User: What surface does this nanobody cover on its target, 5-carboxymethyl-2-hydroxymuconate isomerase from Alphaproteobacteria?

Target: MPHVIVEYSANLEDTLDVSGLIDDVHRCAIDSKVADIAAIRTRAERRSNARVGDGNPANAFVHVTARLRIGRSEEIRTALAEALLAVIDKRMTRAFEKHPTAITVEIEEIDNITARKNTVRSAAGRAA

Starting nanobody: EVQLVESGGGLVQAGGSLRLSCVASGIIVSKNLLAWYRQPPGNERDWVATIIREYTAYADSVKGRFTVSRDNAKNTLYLQMNSLEPEDTATYYCWDMRNEIWGQGTLVTVSS

This is the structural model for those sequences.
Amino acid sequence: MPHVIVEYSANLEDTLDVSGLIDDVHRCAIDSKVADIAAIRTRAERRSNARVGDGNPANAFVHVTARLRIGRSEEIRTALAEALLAVIDKRMTRAFEKHPTAITVEIEEIDNITARKNTVRSAAGRAA
Amino acid sequence: EVQLVESGGGLVQAGGSLRLSCVASGIIVSKNLLAWYRQPPGNERDWVATIIREYTAYADSVKGRFTVSRDNAKNTLYLQMNSLEPEDTATYYCWDMRNEIWGQGTLVTVSS
Repeated sequence: MPHVIVEYSANLEDTLDVSGLIDDVHRCAIDSKVADIAAIRTRAERRSNARVGDGNPANAFVHVTARLRIGRSEEIRTALAEALLAVIDKRMTRAFEKHPTAITVEIEEIDNITARKNTVRSAAGRAA
Repeated sequence: EVQLVESGGGLVQAGGSLRLSCVASGIIVSKNLLAWYRQPPGNERDWVATIIREYTAYADSVKGRFTVSRDNAKNTLYLQMNSLEPEDTATYYCWDMRNEIWGQGTLVTVSS
């Protein structure tokens, strides 16, 4: 169950390697050992309708939400958030040249009462 | 059994440098998220720096002055501390995220 969700403003698409960013974010989540590799789902969403700061069209954002089940310590949540922020920052060199860009990470907790999954096959669930 | 053992602390004058070491056993430092924390006297433990793979992150108060690194052959994590200030006085701990294991700490005292 970690859902790692990348959102970015559309004005970044010519300067940000989104596929590479998704790969790096996903690998960071795997290597953090916060969850089993098979449970990690990483995705990106392009946001064509965005306003950042004072609304200048050049302003951009990248935001990552890591949605985890409740129960990780503050140290785990802090370390993961800072690691993910470093991953984003390393990918932003070209984008920063053209865009004032806000980069943010949030760790979002979901309690175990409201989370559900459907495990239909017994062959699933082993990390590669 | 996972163990982390810090060393390298001591008394240093403001503007000086120290390098802290954290020798790990029971984990492989190159394959885990590791961090440095510090606890100033009479205060809570504060995050200092994180390393995972090629990525490093730092608290704003130490950015540009401290560098986290590792030596995979020695299974050791380092914290290079430059331009030390009296506010950096604390017990420094290394921490392994996966096992939530702390070292015993090493005291750094920065005198003015």

Reply: It covers two helical stretches of the target, around R27 to S32 and E75 to K90, plus loop residues K33, V34 and S73. The patch mixes charged side chains with nonpolar ones such as I76, A79, A86 and V87. Numbering is sequential along each chain, with no antibody scheme applied. All structures and binding changes here are computed, not measured in a lab.

User: Does the binder mutation R53V confer improved recognition of the target?

Reply: No, predicted recognition worsens. R53, in CDR2, forms a salt bridge with target D31, though it also lies against the like-charged R27. The valine mutant has no reliable placement, perhaps because it offers D31 no polar partner. The starting design stays.

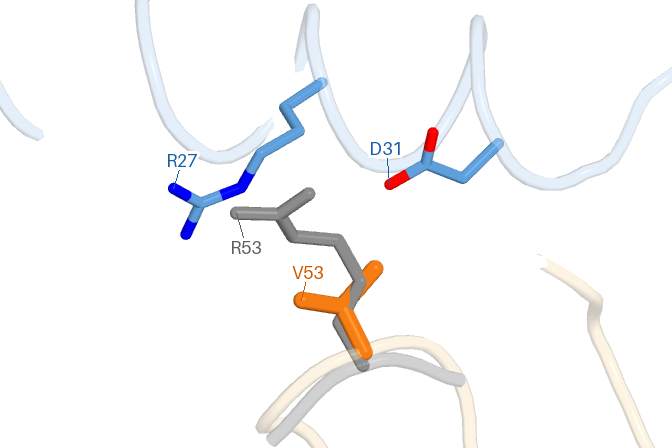
R53V beside target R27 and D31, with the old side chain gray, the new one orange and target residues blue. Throughout, dashed lines are the polar contacts of just the one model drawn; some don't hold up in repeat predictions, and the text doesn't count them.

User: Gain, loss or no change from Y55H?

Reply: A large predicted loss. Y55, also in CDR2, rests against target A86, V87 and K90. Histidine is smaller and more polar, so it may cover this largely nonpolar spot poorly. The mutant's binding position is uncertain, and tyrosine stays.

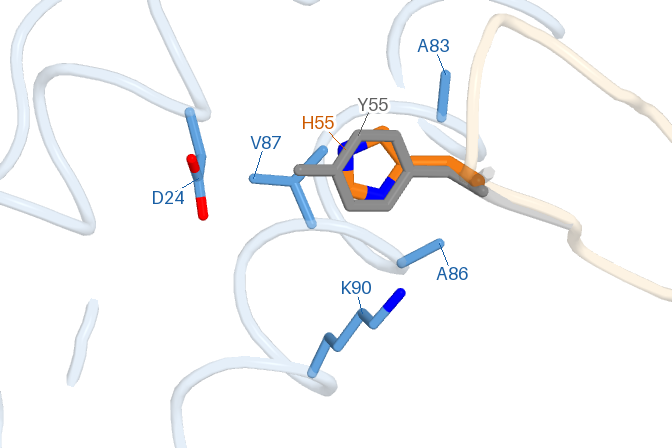
Y55H laid onto the earlier design's pose, near target A86, V87 and K90.

User: Do E54G and M97F together make the binder–target association less stable?

Reply: Yes, the modelled association becomes much less stable. E54 in CDR2 only grazes target K90, while M97 in CDR3 nestles against target V34 and I76. No dependable complex emerges. A rigid ring may fit worse than methionine, or glycine may loosen CDR2, but the effects cannot be separated. Neither is kept.

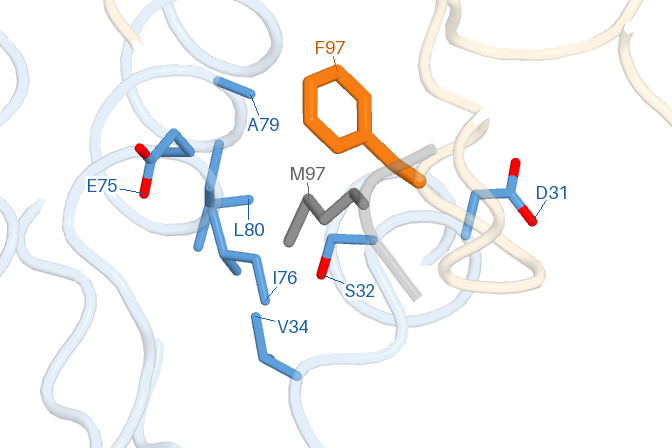
M97F near target V34, I76 and A79.

User: Explain whether the R98A mutant gains or loses affinity compared with the best design so far.

Reply: It gains predicted affinity. R98 in CDR3 lies against target K33, putting two positive side chains together. Alanine keeps the contact without the charge, which plausibly relieves repulsion. Binder N32 also gains a hydrogen bond to K33. R98A is carried forward.

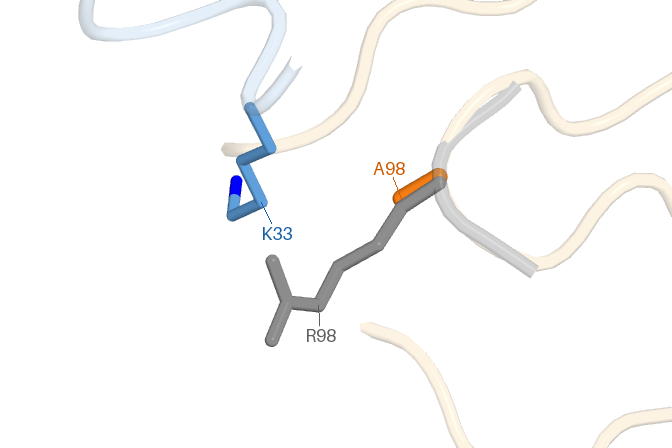
R98A beside target K33.

User: Should Y55R be considered a downgrade from the best design so far?

Reply: Yes, a steep predicted downgrade. Arginine replaces the ring lying on target A86, V87 and K90 with a flexible, charged chain, which K90 may repel. The mutant cannot be placed with confidence and is dropped.

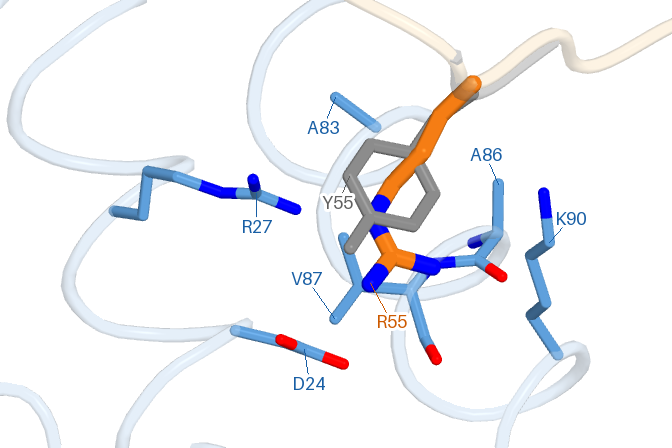
Y55R laid onto the earlier design's pose, near target R27, A86, V87 and K90.

User: Does R53H with W95K improve recognition?

Reply: No, predicted recognition worsens greatly, and no trustworthy arrangement is found. The pair gives up R53's salt bridge to target D31 and the broad ring of W95, in CDR3, against target E75, I76 and A79. Burying lysine there could be costly, though either mutation may be responsible. Both are discarded.

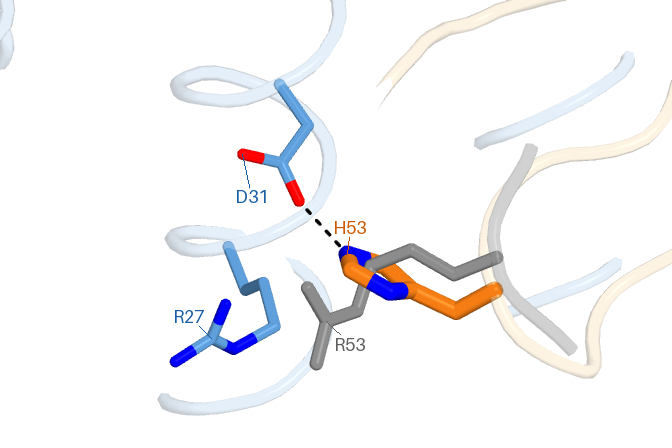
R53H beside target R27 and D31.

User: Gain, loss or no change from A98V?

Reply: A large predicted loss. A98 touches target K33, whereas the valine mutant has no well-defined binding position. Size alone is a poor explanation, since the longer arginine also made that contact. Branching next to the backbone may suit this loop badly. Alanine stays.

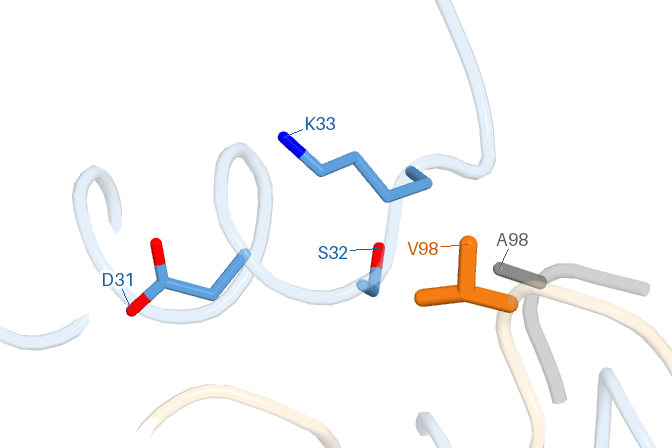
A98V near target D31, S32 and K33.

User: Does I52H make the association less stable?

Reply: Yes, it is predicted to be far less stable. I52 in CDR2 fits against target C28, D31 and S32. A flat, polar ring probably matches that helix surface less well than a compact hydrocarbon does, although the mutant's placement is too doubtful to tell. Isoleucine stays.

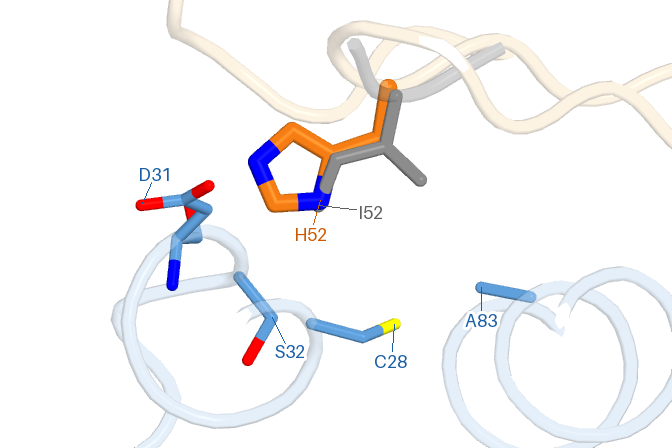
I52H laid onto the earlier design's pose, near target C28, D31 and S32.

User: With A98 now in place, does E54G plus M97F gain or lose affinity?

Reply: It loses a great deal of predicted affinity. The pair again alters M97's fit against target V34 and I76 and removes E54 from beside target K90, leaving no credible complex. A98 does not rescue it, and the pair is dropped.

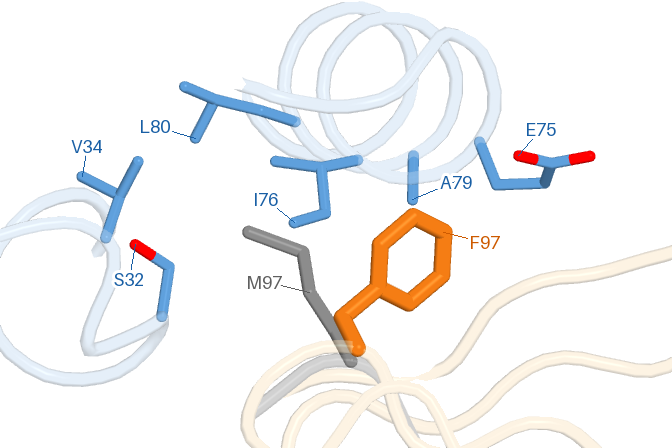
M97F laid onto the earlier design's pose, near target V34, I76 and A79.

User: Is the L33V and Y55W mutant a downgrade?

Reply: Yes, a severe one in the predictions. L33 in CDR1 meets target S32 and A79, and valine has less reach. Tryptophan adds bulk where Y55 meets target A86, V87 and K90. Either could spoil the fit, and the docking is too uncertain to say which. Neither is retained.

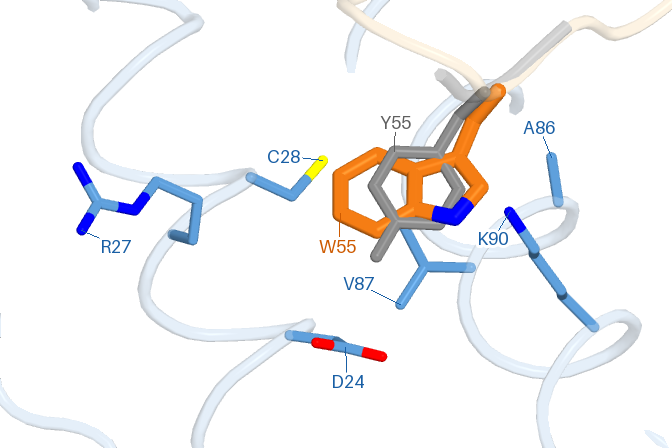
Y55W near target R27, A86, V87 and K90.

User: Do T50D and R53L confer improved recognition?

Reply: No, modelled recognition is much worse, with no convincing placement. T50 in CDR2 just brushes target A79, and aspartate brings a charge toward that nonpolar residue. Leucine cannot replace R53's salt bridge to target D31. Both are plausible costs, and the pair is set aside.

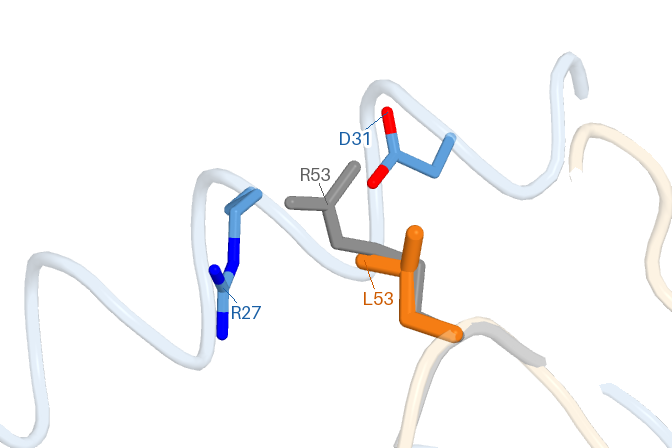
R53L laid onto the earlier design's pose, near target R27 and D31.

User: Gain, loss or no change from N32H with R53N?

Reply: A predicted gain. In CDR1, H32 leans against target K33, where N32 made a hydrogen bond. N53 trades the salt bridge with target D31 for a hydrogen bond and removes the positive charge beside target R27. Keeping a polar partner without repulsion may explain why this mutant fares better than R53V, but H32 could also contribute. Both mutations are carried forward.

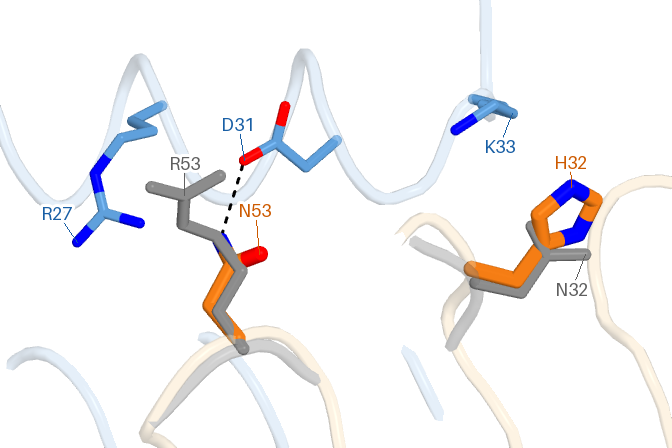
R53N and N32H with target R27, D31 and K33.

User: Does T50I make the association less stable?

Reply: No, the predicted association becomes more stable. Threonine scarcely reaches target A79, while isoleucine settles against target E82. The larger nonpolar side chain probably fills spare room along that helix. Although binder L33 loses its contact with target S32, this becomes the best design so far.

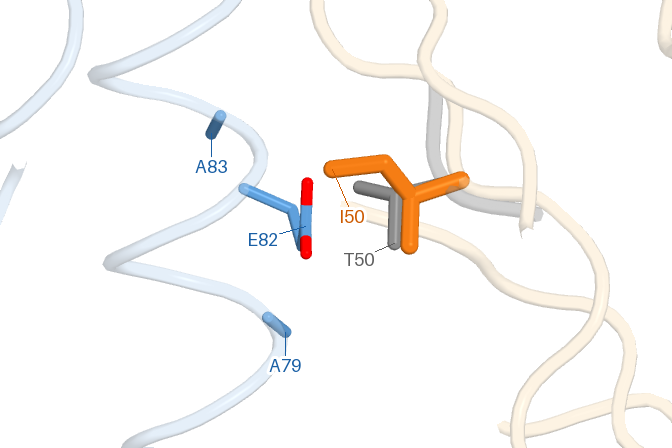
T50I near target A79, E82 and A83.

User: Does M97W gain or lose affinity against that design?

Reply: It loses much of its predicted affinity, and its position on the target is unresolved. Methionine can bend to fit target V34 and I76, while tryptophan may be too bulky and rigid. That agrees with the mutants containing M97F, and this time position 97 changes alone. Methionine stays.

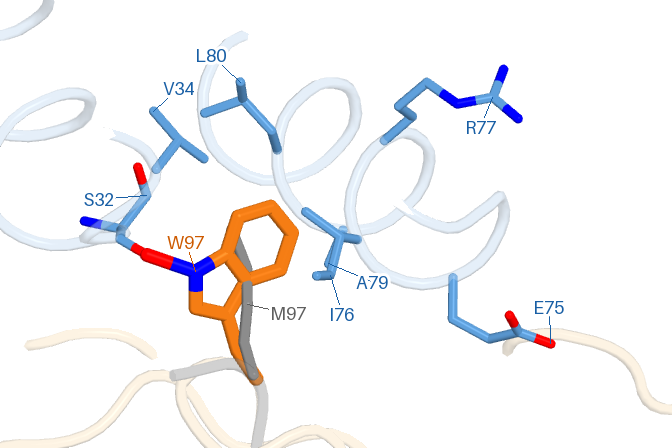
M97W near target V34, I76 and A79.

User: Should Y55I count as a downgrade?

Reply: Yes, a predicted downgrade. In the best design so far, Y55 also hydrogen-bonds to target R27. Isoleucine keeps contact with target A86 and V87 but loses K90 and that bond, and binder E54 loses a salt bridge with R27. Nonpolar contact alone seems insufficient, so tyrosine stays.

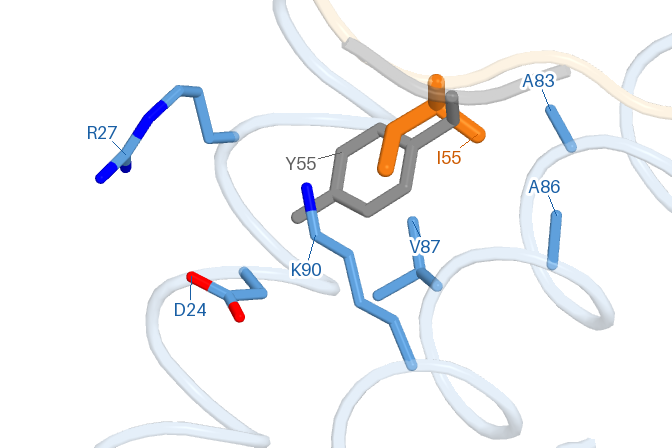
Y55I near target R27, A86, V87 and K90.

User: Does L33P with I52L improve recognition?

Reply: No, predicted recognition worsens sharply. L52 touches the same target residues as I52, namely C28, D31 and S32, but P33 leaves target A79 for S32 and K33. Binder M97 picks up A79, yet the binder loses K31's backbone hydrogen bond to K33, I50's contact with E82 and E54's salt bridge with R27. Proline may reshape CDR1, though its effect is not isolated. Neither mutation is kept.

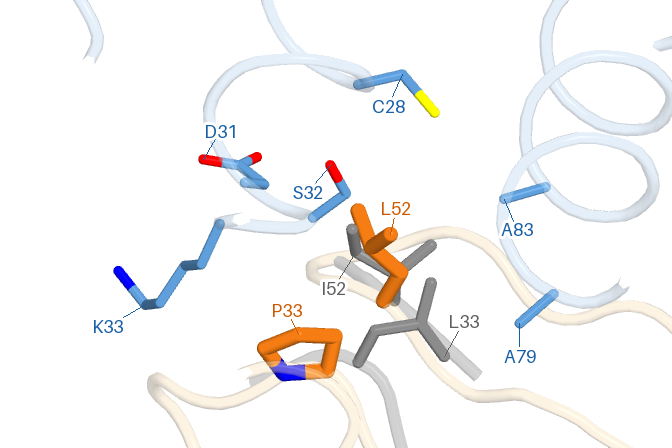
I52L and L33P near target C28, D31, S32, K33 and A79.

User: Gain, loss or no change from Y55R on the current design?

Reply: A large predicted loss again, with no reliable bound arrangement. Tyrosine bonds to target R27 and covers A86, V87 and K90. Arginine would put a positive charge between R27 and K90, which is probably unfavorable. It is dropped.

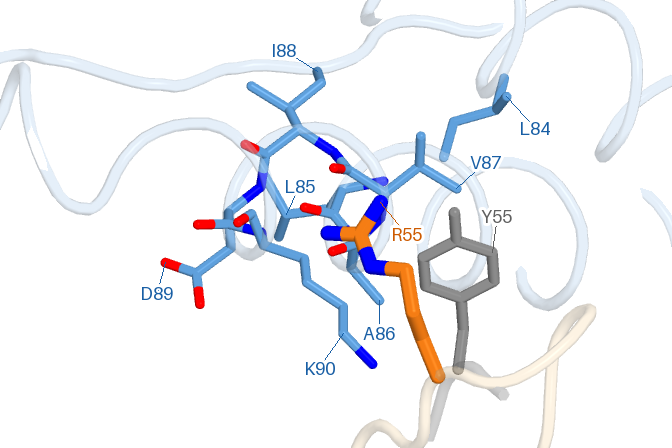
Y55R laid onto the earlier design's pose, near target A86, V87 and K90.

User: Does Y55F make the association less stable?

Reply: Yes, it becomes less stable in the prediction. Phenylalanine keeps the contacts with target A86, V87 and K90 and adds D24, while binder H32 regains a contact with target K33. Without the hydroxyl, however, the hydrogen bond to target R27 disappears. That suggests the hydroxyl matters as well as the ring, and tyrosine stays.

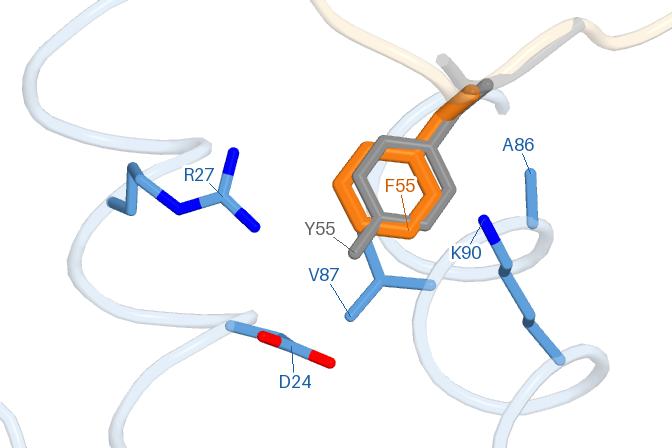
Y55F near target D24, R27, A86, V87 and K90.

User: Does the L33Q mutant gain or lose affinity?

Reply: It loses predicted affinity heavily. L33 sits against the methyl group of target A79, where a polar amide may be buried without a partner. The mutant cannot be positioned with any certainty, and leucine stays.

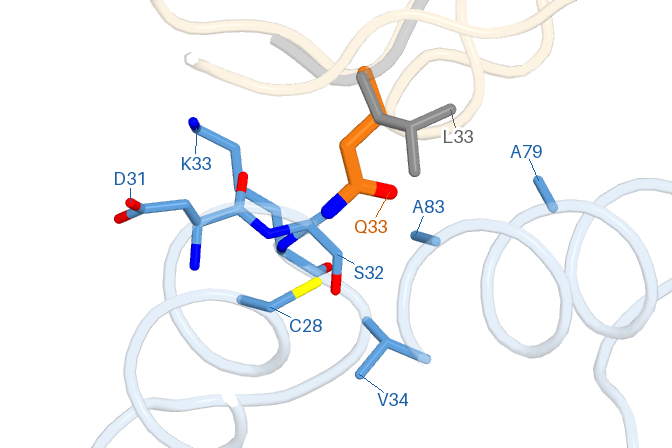
L33Q laid onto the earlier design's pose, near target S32, V34 and A79.

User: Which design is best overall, and what does this target want from a binder?

Reply: The best carries N32H, T50I, R53N and R98A. It is predicted to bind far better than the starting design, with a confidently modelled interface.

Final nanobody: EVQLVESGGGLVQAGGSLRLSCVASGIIVSKHLLAWYRQPPGNERDWVAIIINEYTAYADSVKGRFTVSRDNAKNTLYLQMNSLEPEDTATYYCWDMANEIWGQGTLVTVSS

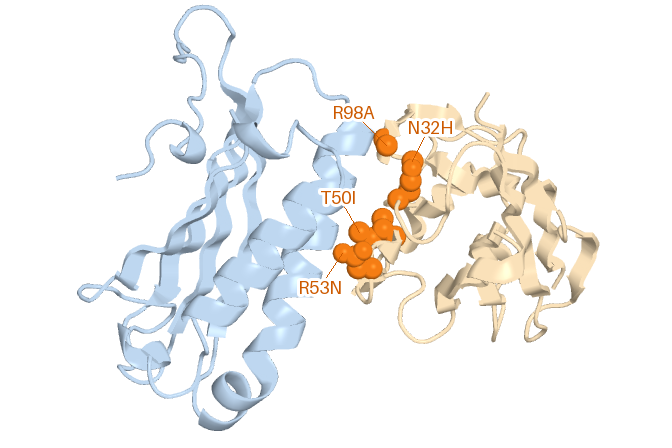
The whole final complex, with the target pale blue, the binder pale orange and side chains that differ from the start as orange spheres.

The predictions favor a close-fitting nonpolar center on the binder: L33 on target A79, I50 on E82, I52 on C28, D31 and S32, and flexible M97 on V34 and I76. W95 covers target E75, I76 and A79, though it changes only in a paired mutant. Binder Y37, W47, A57, E100 and W102 add contacts around target S73, E75, T78 and E82, but their preferences are untested.

Around that center, the predictions favor tyrosine at 55, with its ring on target A86, V87 and K90 and its hydroxyl toward R27, which also pairs with binder E54. They favor small, neutral alanine at 98 beside target K33, where binder K31 adds a backbone hydrogen bond. Asparagine at 53 offers target D31 an uncharged polar partner, though its benefit is seen only together with H32.

They suggest avoiding positive side chains facing target R27, K33 or K90, polar replacements at binder positions 33 and 52, a bulky ring at 97, and valine at 53 or 98.